The nanobody covered a patch of β-strands, with the loops and helices beside them, on a transcription regulator PadR N-terminal domain-containing protein from Amycolatopsis. All structures and changes in binding described here were predicted by computer, and none was measured experimentally.

Target sequence: MEISQLLKGVLDLAVLAVLRGEDGYGYDVLRRLRIAGLQEVGDASVYGTLRRLYKAGLLTSYVVPSEEGPHRKYYSLNEPGRQRLEESGQTWRTFATTMNSLLGEAA

Starting nanobody, numbered sequentially along the chain: ELQLVESGGGLVQAGGSLTVSCAASGRTFSTYIMAWSRQAPGKERELVAGITRRGGPFFADTVKGRFTISRDNAKNTLYLQMNSLKPEDTAMYYCAAGKRPRYGLSKSADYWGQGTQVTVSG

At the start, binder Phe58 in CDR2 lay across target Tyr62, Val64 and Pro65, and Arg54 rested against target Glu67. In CDR3, Pro101 and Arg102 made backbone hydrogen bonds to target Tyr74, while Tyr103 and Ser106 met the target's acidic loop at Glu22 and Asp23. Framework residues Glu44, Leu47 and Asp61 contacted target Arg82, Tyr62 and Tyr54, respectively. Each variant was built on and compared with the best design so far, called the parent sequence.

Tyr103Arg replaced a CDR3 ring that leaned on target Glu22. The variant ranked about level with the parent sequence and was set aside. The arginine still touched Glu22 but lay near target Arg31, and binder Arg54 gained a backbone hydrogen bond to target Glu67. Repulsion from Arg31 may have offset any attraction to the acidic loop.

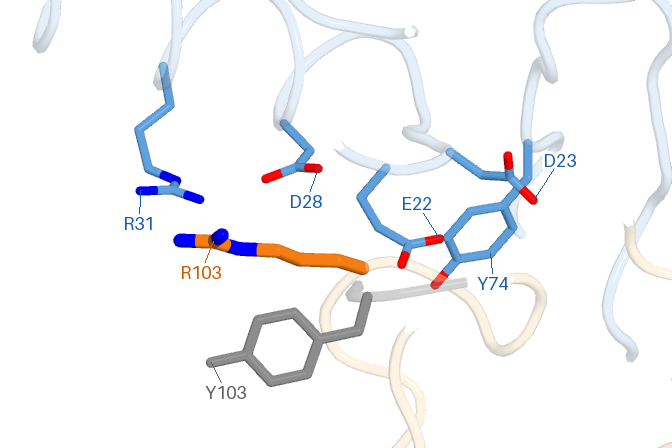
Tyr103Arg, with the old side chain gray, the new one orange, and target Glu22, Asp23, Asp28, Arg31 and Tyr74 blue. Each close-up shows one of several predicted models, with close polar atoms joined by dashes; the discussion ignores those that don't recur across predictions.

Phe58Ser + Ser106Asn changed both the ring covering target Tyr62, Val64 and Pro65 and the serine hydrogen-bonded to target Asp23. The modelled interaction became far weaker, and no reliable binding pose emerged. Serine probably could not cover that nonpolar patch, although the pair did not separate the two effects.

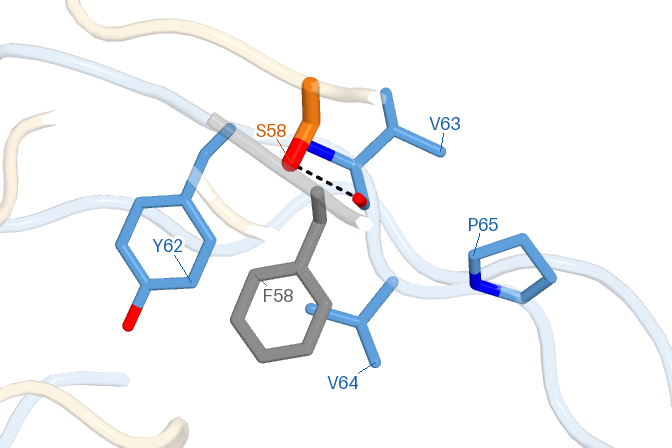
Phe58Ser beside target Tyr62, Val63, Val64 and Pro65.

In CDR3, Arg100Asp + Tyr103Val altered an arginine with no steady target contact and the tyrosine against target Glu22. This variant ranked higher and became the parent sequence. Val103 made no lasting contact, and Asp100 sat near the like-charged Glu22, so neither explained the gain directly. Binder Pro101 traded its hydrogen bond for packing against target Val64 and Tyr74, Arg102 settled against Glu22, and Ser106 lost its bond to target Asp23. The pair may have helped by reseating the loop.

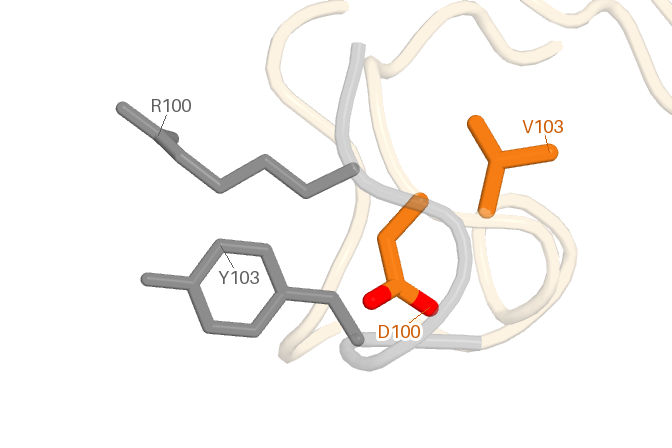
Arg100Asp + Tyr103Val, with the old binder superimposed on the new pose.

Phe58Ile put a branched aliphatic side chain in place of the ring on target Tyr62, Val64 and Pro65. It ranked far lower. The nanobody could no longer be placed with confidence, suggesting that hydrophobicity alone did not replace the reach and flat face of phenylalanine.

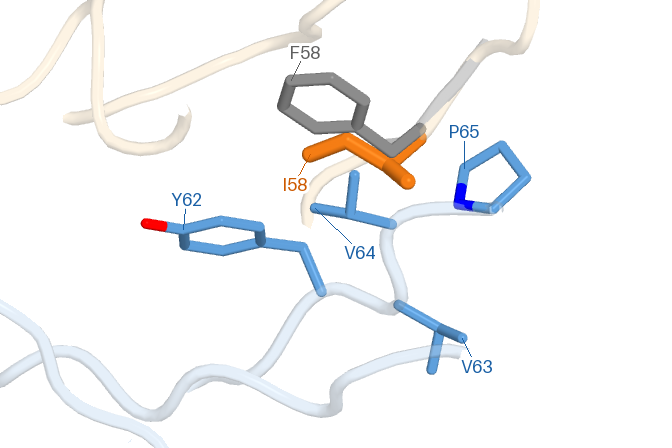
Phe58Ile, overlaid on the earlier design's pose, with target Tyr62, Val63, Val64 and Pro65.

Lys107Gln neutralized a CDR3 lysine that donated a hydrogen bond to the backbone of target Gly21. The modelled interaction was essentially unchanged, and the parent sequence stayed. Glutamine only grazed Gly21, so the bond seemed to contribute little.

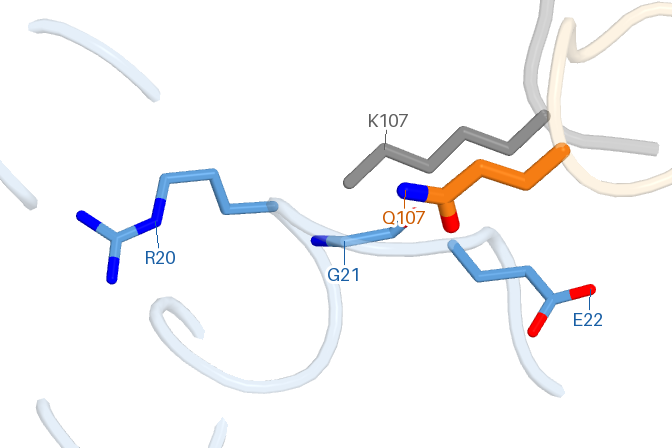
Lys107Gln near target Arg20, Gly21 and Glu22.

Thr52 in CDR2 lightly brushed target Val64 and Pro65, and Thr52Val exchanged its hydroxyl for a methyl group. The variant ranked lower. Valine made the same faint contacts, leaving the drop unexplained, though the hydroxyl might have helped to organize the binder's own loop.

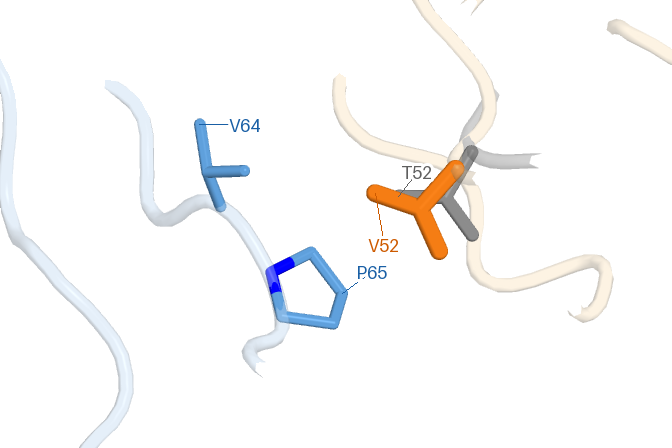
Thr52Val next to target Val64 and Pro65.

Lys107Thr placed a short, branched residue where lysine had bonded to the backbone of target Gly21. The ranking hardly moved, and the mutation was not kept. Like glutamine, threonine scarcely reached Gly21, again implying that the charge and hydrogen bond were dispensable.

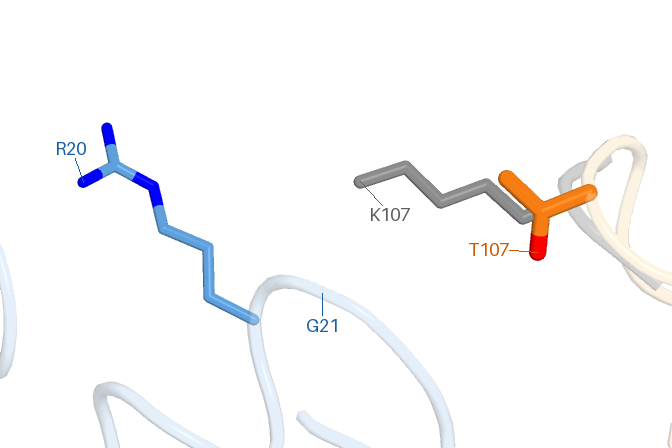
Lys107Thr with target Arg20 and Gly21.

With Phe58Val, a small hydrophobic residue replaced the ring spanning target Tyr62, Val64 and Pro65. The modelled interaction weakened sharply, leaving no dependable pose. Valine branches close to the backbone and was probably too short to bridge the patch.

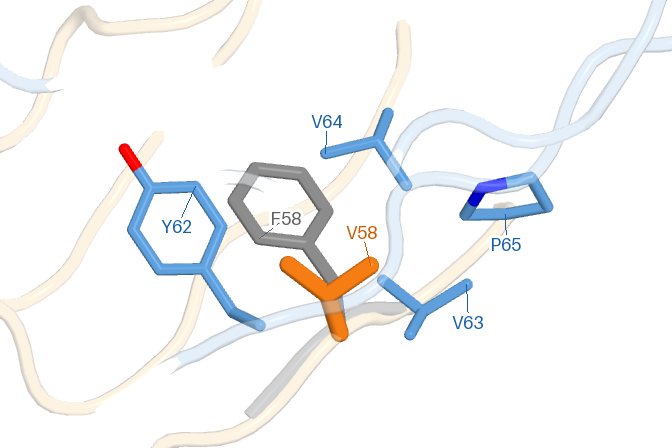
Phe58Val, superimposed on the earlier design's pose, beside target Tyr62, Val63, Val64 and Pro65.

Phe59Gly removed the neighboring CDR2 ring, at a position that only skimmed target Ser61 and Tyr62. It ranked below the parent sequence. Those marginal contacts remained, but binder Asp61 lost its hydrogen bond to the Ser61 backbone. A flexible glycine may have loosened the segment that positioned Asp61.

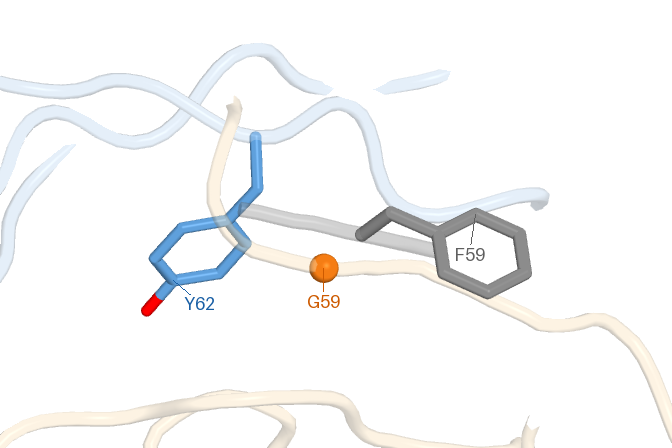
Phe59Gly near target Tyr62.

Arg54Lys + Pro101Ile changed the CDR2 arginine that formed a salt bridge with target Glu67 and the CDR3 proline seated on target Val64 and Tyr74. The modelled interaction grew weaker. Lys54 kept the positive charge but hardly reached Glu67, while Ile101 stayed on Val64 and exchanged packing against Tyr74 for a backbone hydrogen bond. Elsewhere, binder Ser106 gained a hydrogen bond to target Glu22, and binder Arg102 lost one to the backbone of target Asp23. The cost could have come from the missing salt bridge, a rearranged CDR3, or both.

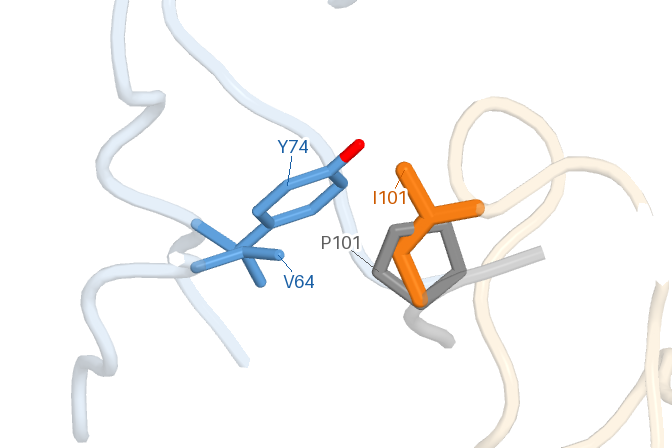
Pro101Ile with target Val64 and Tyr74.

Arg54Tyr + Leu105Phe introduced aromatic rings at the CDR2 arginine salt-bridged to target Glu67 and the CDR3 leucine resting on target Asp23. The variant ranked much lower and had no trustworthy pose. Tyrosine could not supply the charge pair, and phenylalanine may have crowded the acidic loop, but either mutation or both could have been responsible.

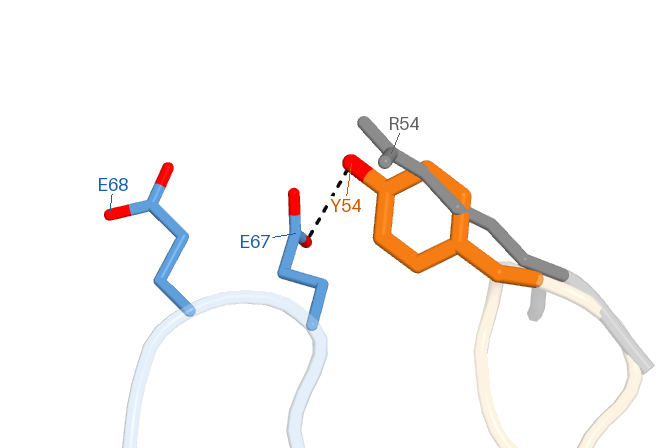
Arg54Tyr near target Glu67 and Glu68.

Leu105Gly removed the nonpolar CDR3 side chain that lay against target Asp23. The modelled interaction got stronger, and the mutation was carried into the parent sequence. Glycine made no persistent contact with the target, so no new interaction accounted for the gain. A leucine pressed against a carboxylate can shield it from water while offering no hydrogen bond in return, and removing it may have relieved that penalty. Glycine could also have let the loop turn more easily.

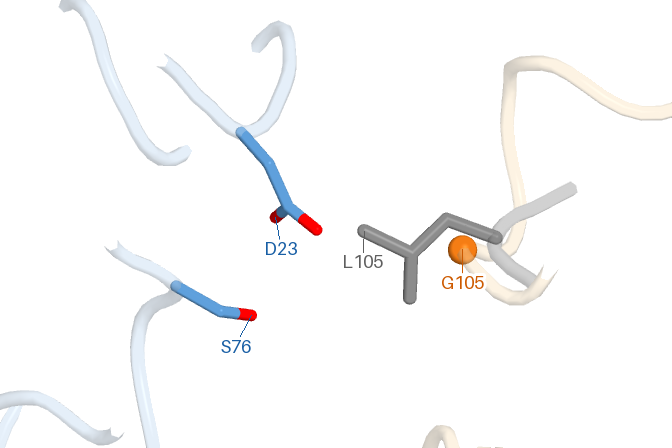
Leu105Gly beside target Asp23 and Ser76.

Phe59Tyr added a hydroxyl to the CDR2 residue at the fringe of target Ser61 and Tyr62. The variant ranked much the same, and phenylalanine was retained. Tyrosine made equally slight contacts. Taken with the glycine variant, this suggested that either ring could support the local structure of the binder, and that the extra hydroxyl found no useful partner on the target.

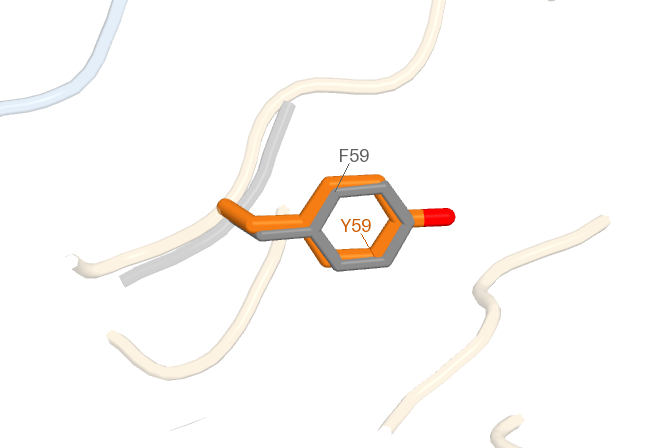
Phe59Tyr in the binder's CDR2.

Gly56Val gave a side chain to a CDR2 position that only just reached target Pro65. It ranked lower than the parent sequence. Valine did pack against Pro65, so the contacts alone did not explain the loss. Glycine can adopt backbone angles that are difficult for a β-branched residue, and strain in the turn may have outweighed the added packing.

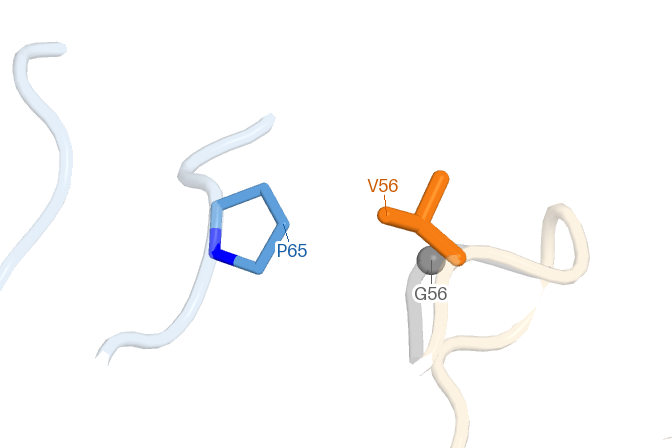
Gly56Val next to target Pro65.

Phe58Ile was tried again, now in the parent sequence carrying Gly105, where the ring still covered target Tyr62, Val64 and Pro65. The modelled interaction was far weaker. This time a pose was retained, in which isoleucine touched Tyr62 and Val64 but no longer packed against Pro65, and binder Pro101 lost its packing against target Tyr74. The ring appeared to be needed to span the whole patch, and perhaps also to keep CDR3 seated beside it.

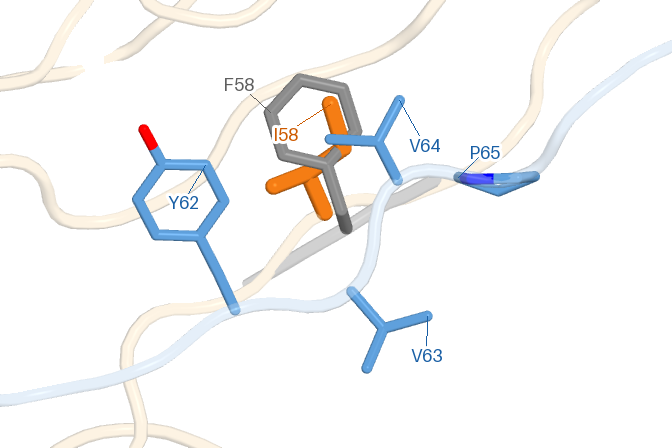
Phe58Ile with target Tyr62, Val63, Val64 and Pro65.

Pro101Lys put a long, charged side chain in place of the CDR3 proline on target Val64 and Tyr74. This variant ranked far below the parent sequence. Lysine contacted the same two residues, so a change of partners was not the explanation. Proline's compact ring restricts the backbone and may have held the loop in shape, whereas lysine brought flexibility and a charge to a largely nonpolar spot.

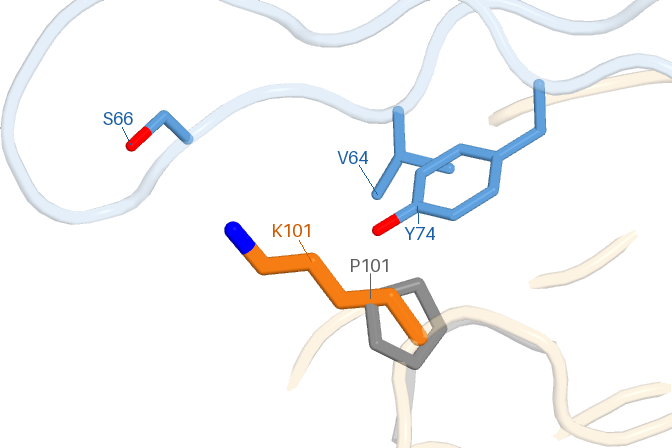
Pro101Lys near target Val64, Ser66 and Tyr74.

Ser108Arg lengthened a CDR3 residue that was hydrogen-bonded to target Glu22 and gave it a positive charge. The variant ranked higher and took over as the parent sequence. Arginine lay along Glu22 and formed a salt bridge with it. The gain probably came from replacing a neutral hydrogen bond with a charge pair and a broader contact, both well suited to the acidic loop.

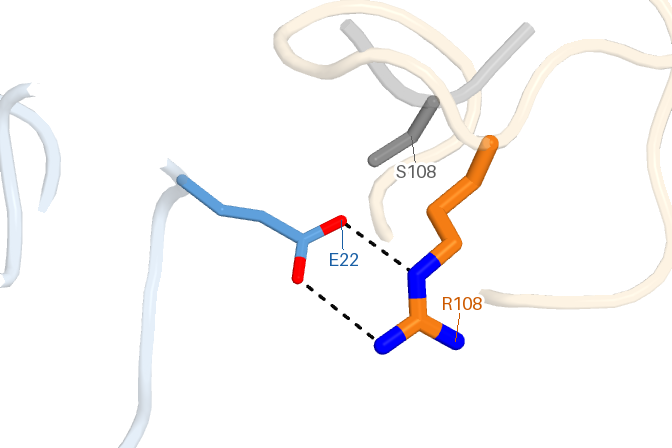
Ser108Arg beside target Glu22.

Gly56Val + Pro101Trp enlarged both the CDR2 glycine at the edge of target Pro65 and the CDR3 proline against target Val64 and Tyr74. The modelled interaction weakened greatly, and the pose shifted. Binder Val56 and Thr52 packed against Pro65, Trp101 kept the Val64 contact, and both Trp101 and binder Arg102 made backbone hydrogen bonds to Tyr74. Framework Glu44 also gained a salt bridge with target Arg82. However, Arg102 lost its packing and salt bridge with target Glu22, and binder Asp61 no longer packed against target Tyr54. The added bulk may have pushed the nanobody away from more valuable contacts, though the share due to each mutation was unresolved.

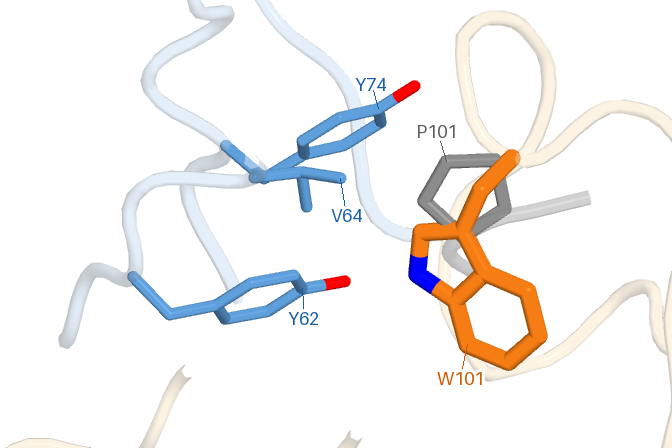
Pro101Trp with target Tyr62, Val64 and Tyr74.

The best design overall carried Arg100Asp + Tyr103Val + Leu105Gly + Ser108Arg, all in CDR3. It ranked far higher than the starting nanobody, and its interface was predicted with confidence.

Final sequence: ELQLVESGGGLVQAGGSLTVSCAASGRTFSTYIMAWSRQAPGKERELVAGITRRGGPFFADTVKGRFTISRDNAKNTLYLQMNSLKPEDTAMYYCAAGKDPRVGGSKRADYWGQGTQVTVSG

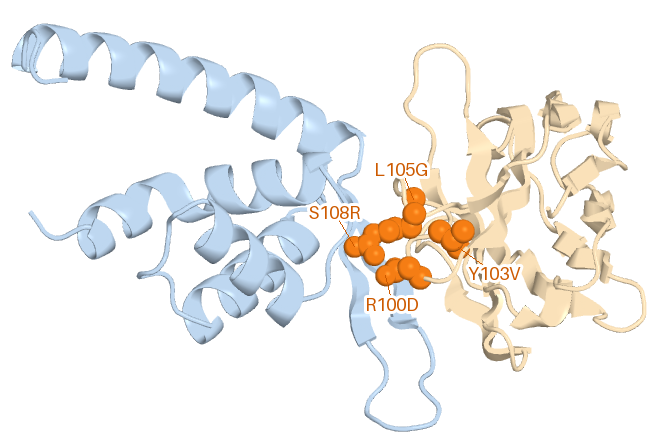
The whole final complex, with the target pale blue, the binder pale orange, and the side chains that differ from the start as orange spheres.

The predictions favored a binder with a closely fitted nonpolar center and arginines reaching the acidic residues on either side. At the center, binder position 58 needed the broad ring of phenylalanine across target Tyr62, Val64 and Pro65, and position 101 did best as proline against target Val64 and Tyr74. On the flanks, binder Arg54 paired with target Glu67, Arg102 with target Glu22 and Asp28, and Arg108 with target Glu22, although only Arg108 was tested by a single mutation. Framework Glu44, Leu47 and Asp61 completed the interface and were never varied.

Around those contacts, the models preferred glycine at binder positions 56 and 105, threonine at 52, an aromatic ring at 59, and Asp100 with Val103 as a pair, while position 107 tolerated both polar replacements. They disfavored smaller or branched residues at 58, replacing the proline at 101, and nonpolar bulk against target Asp23. Added positive charge was predicted to help where it formed a salt bridge, as at 108, but brought no benefit at 103, close to target Arg31.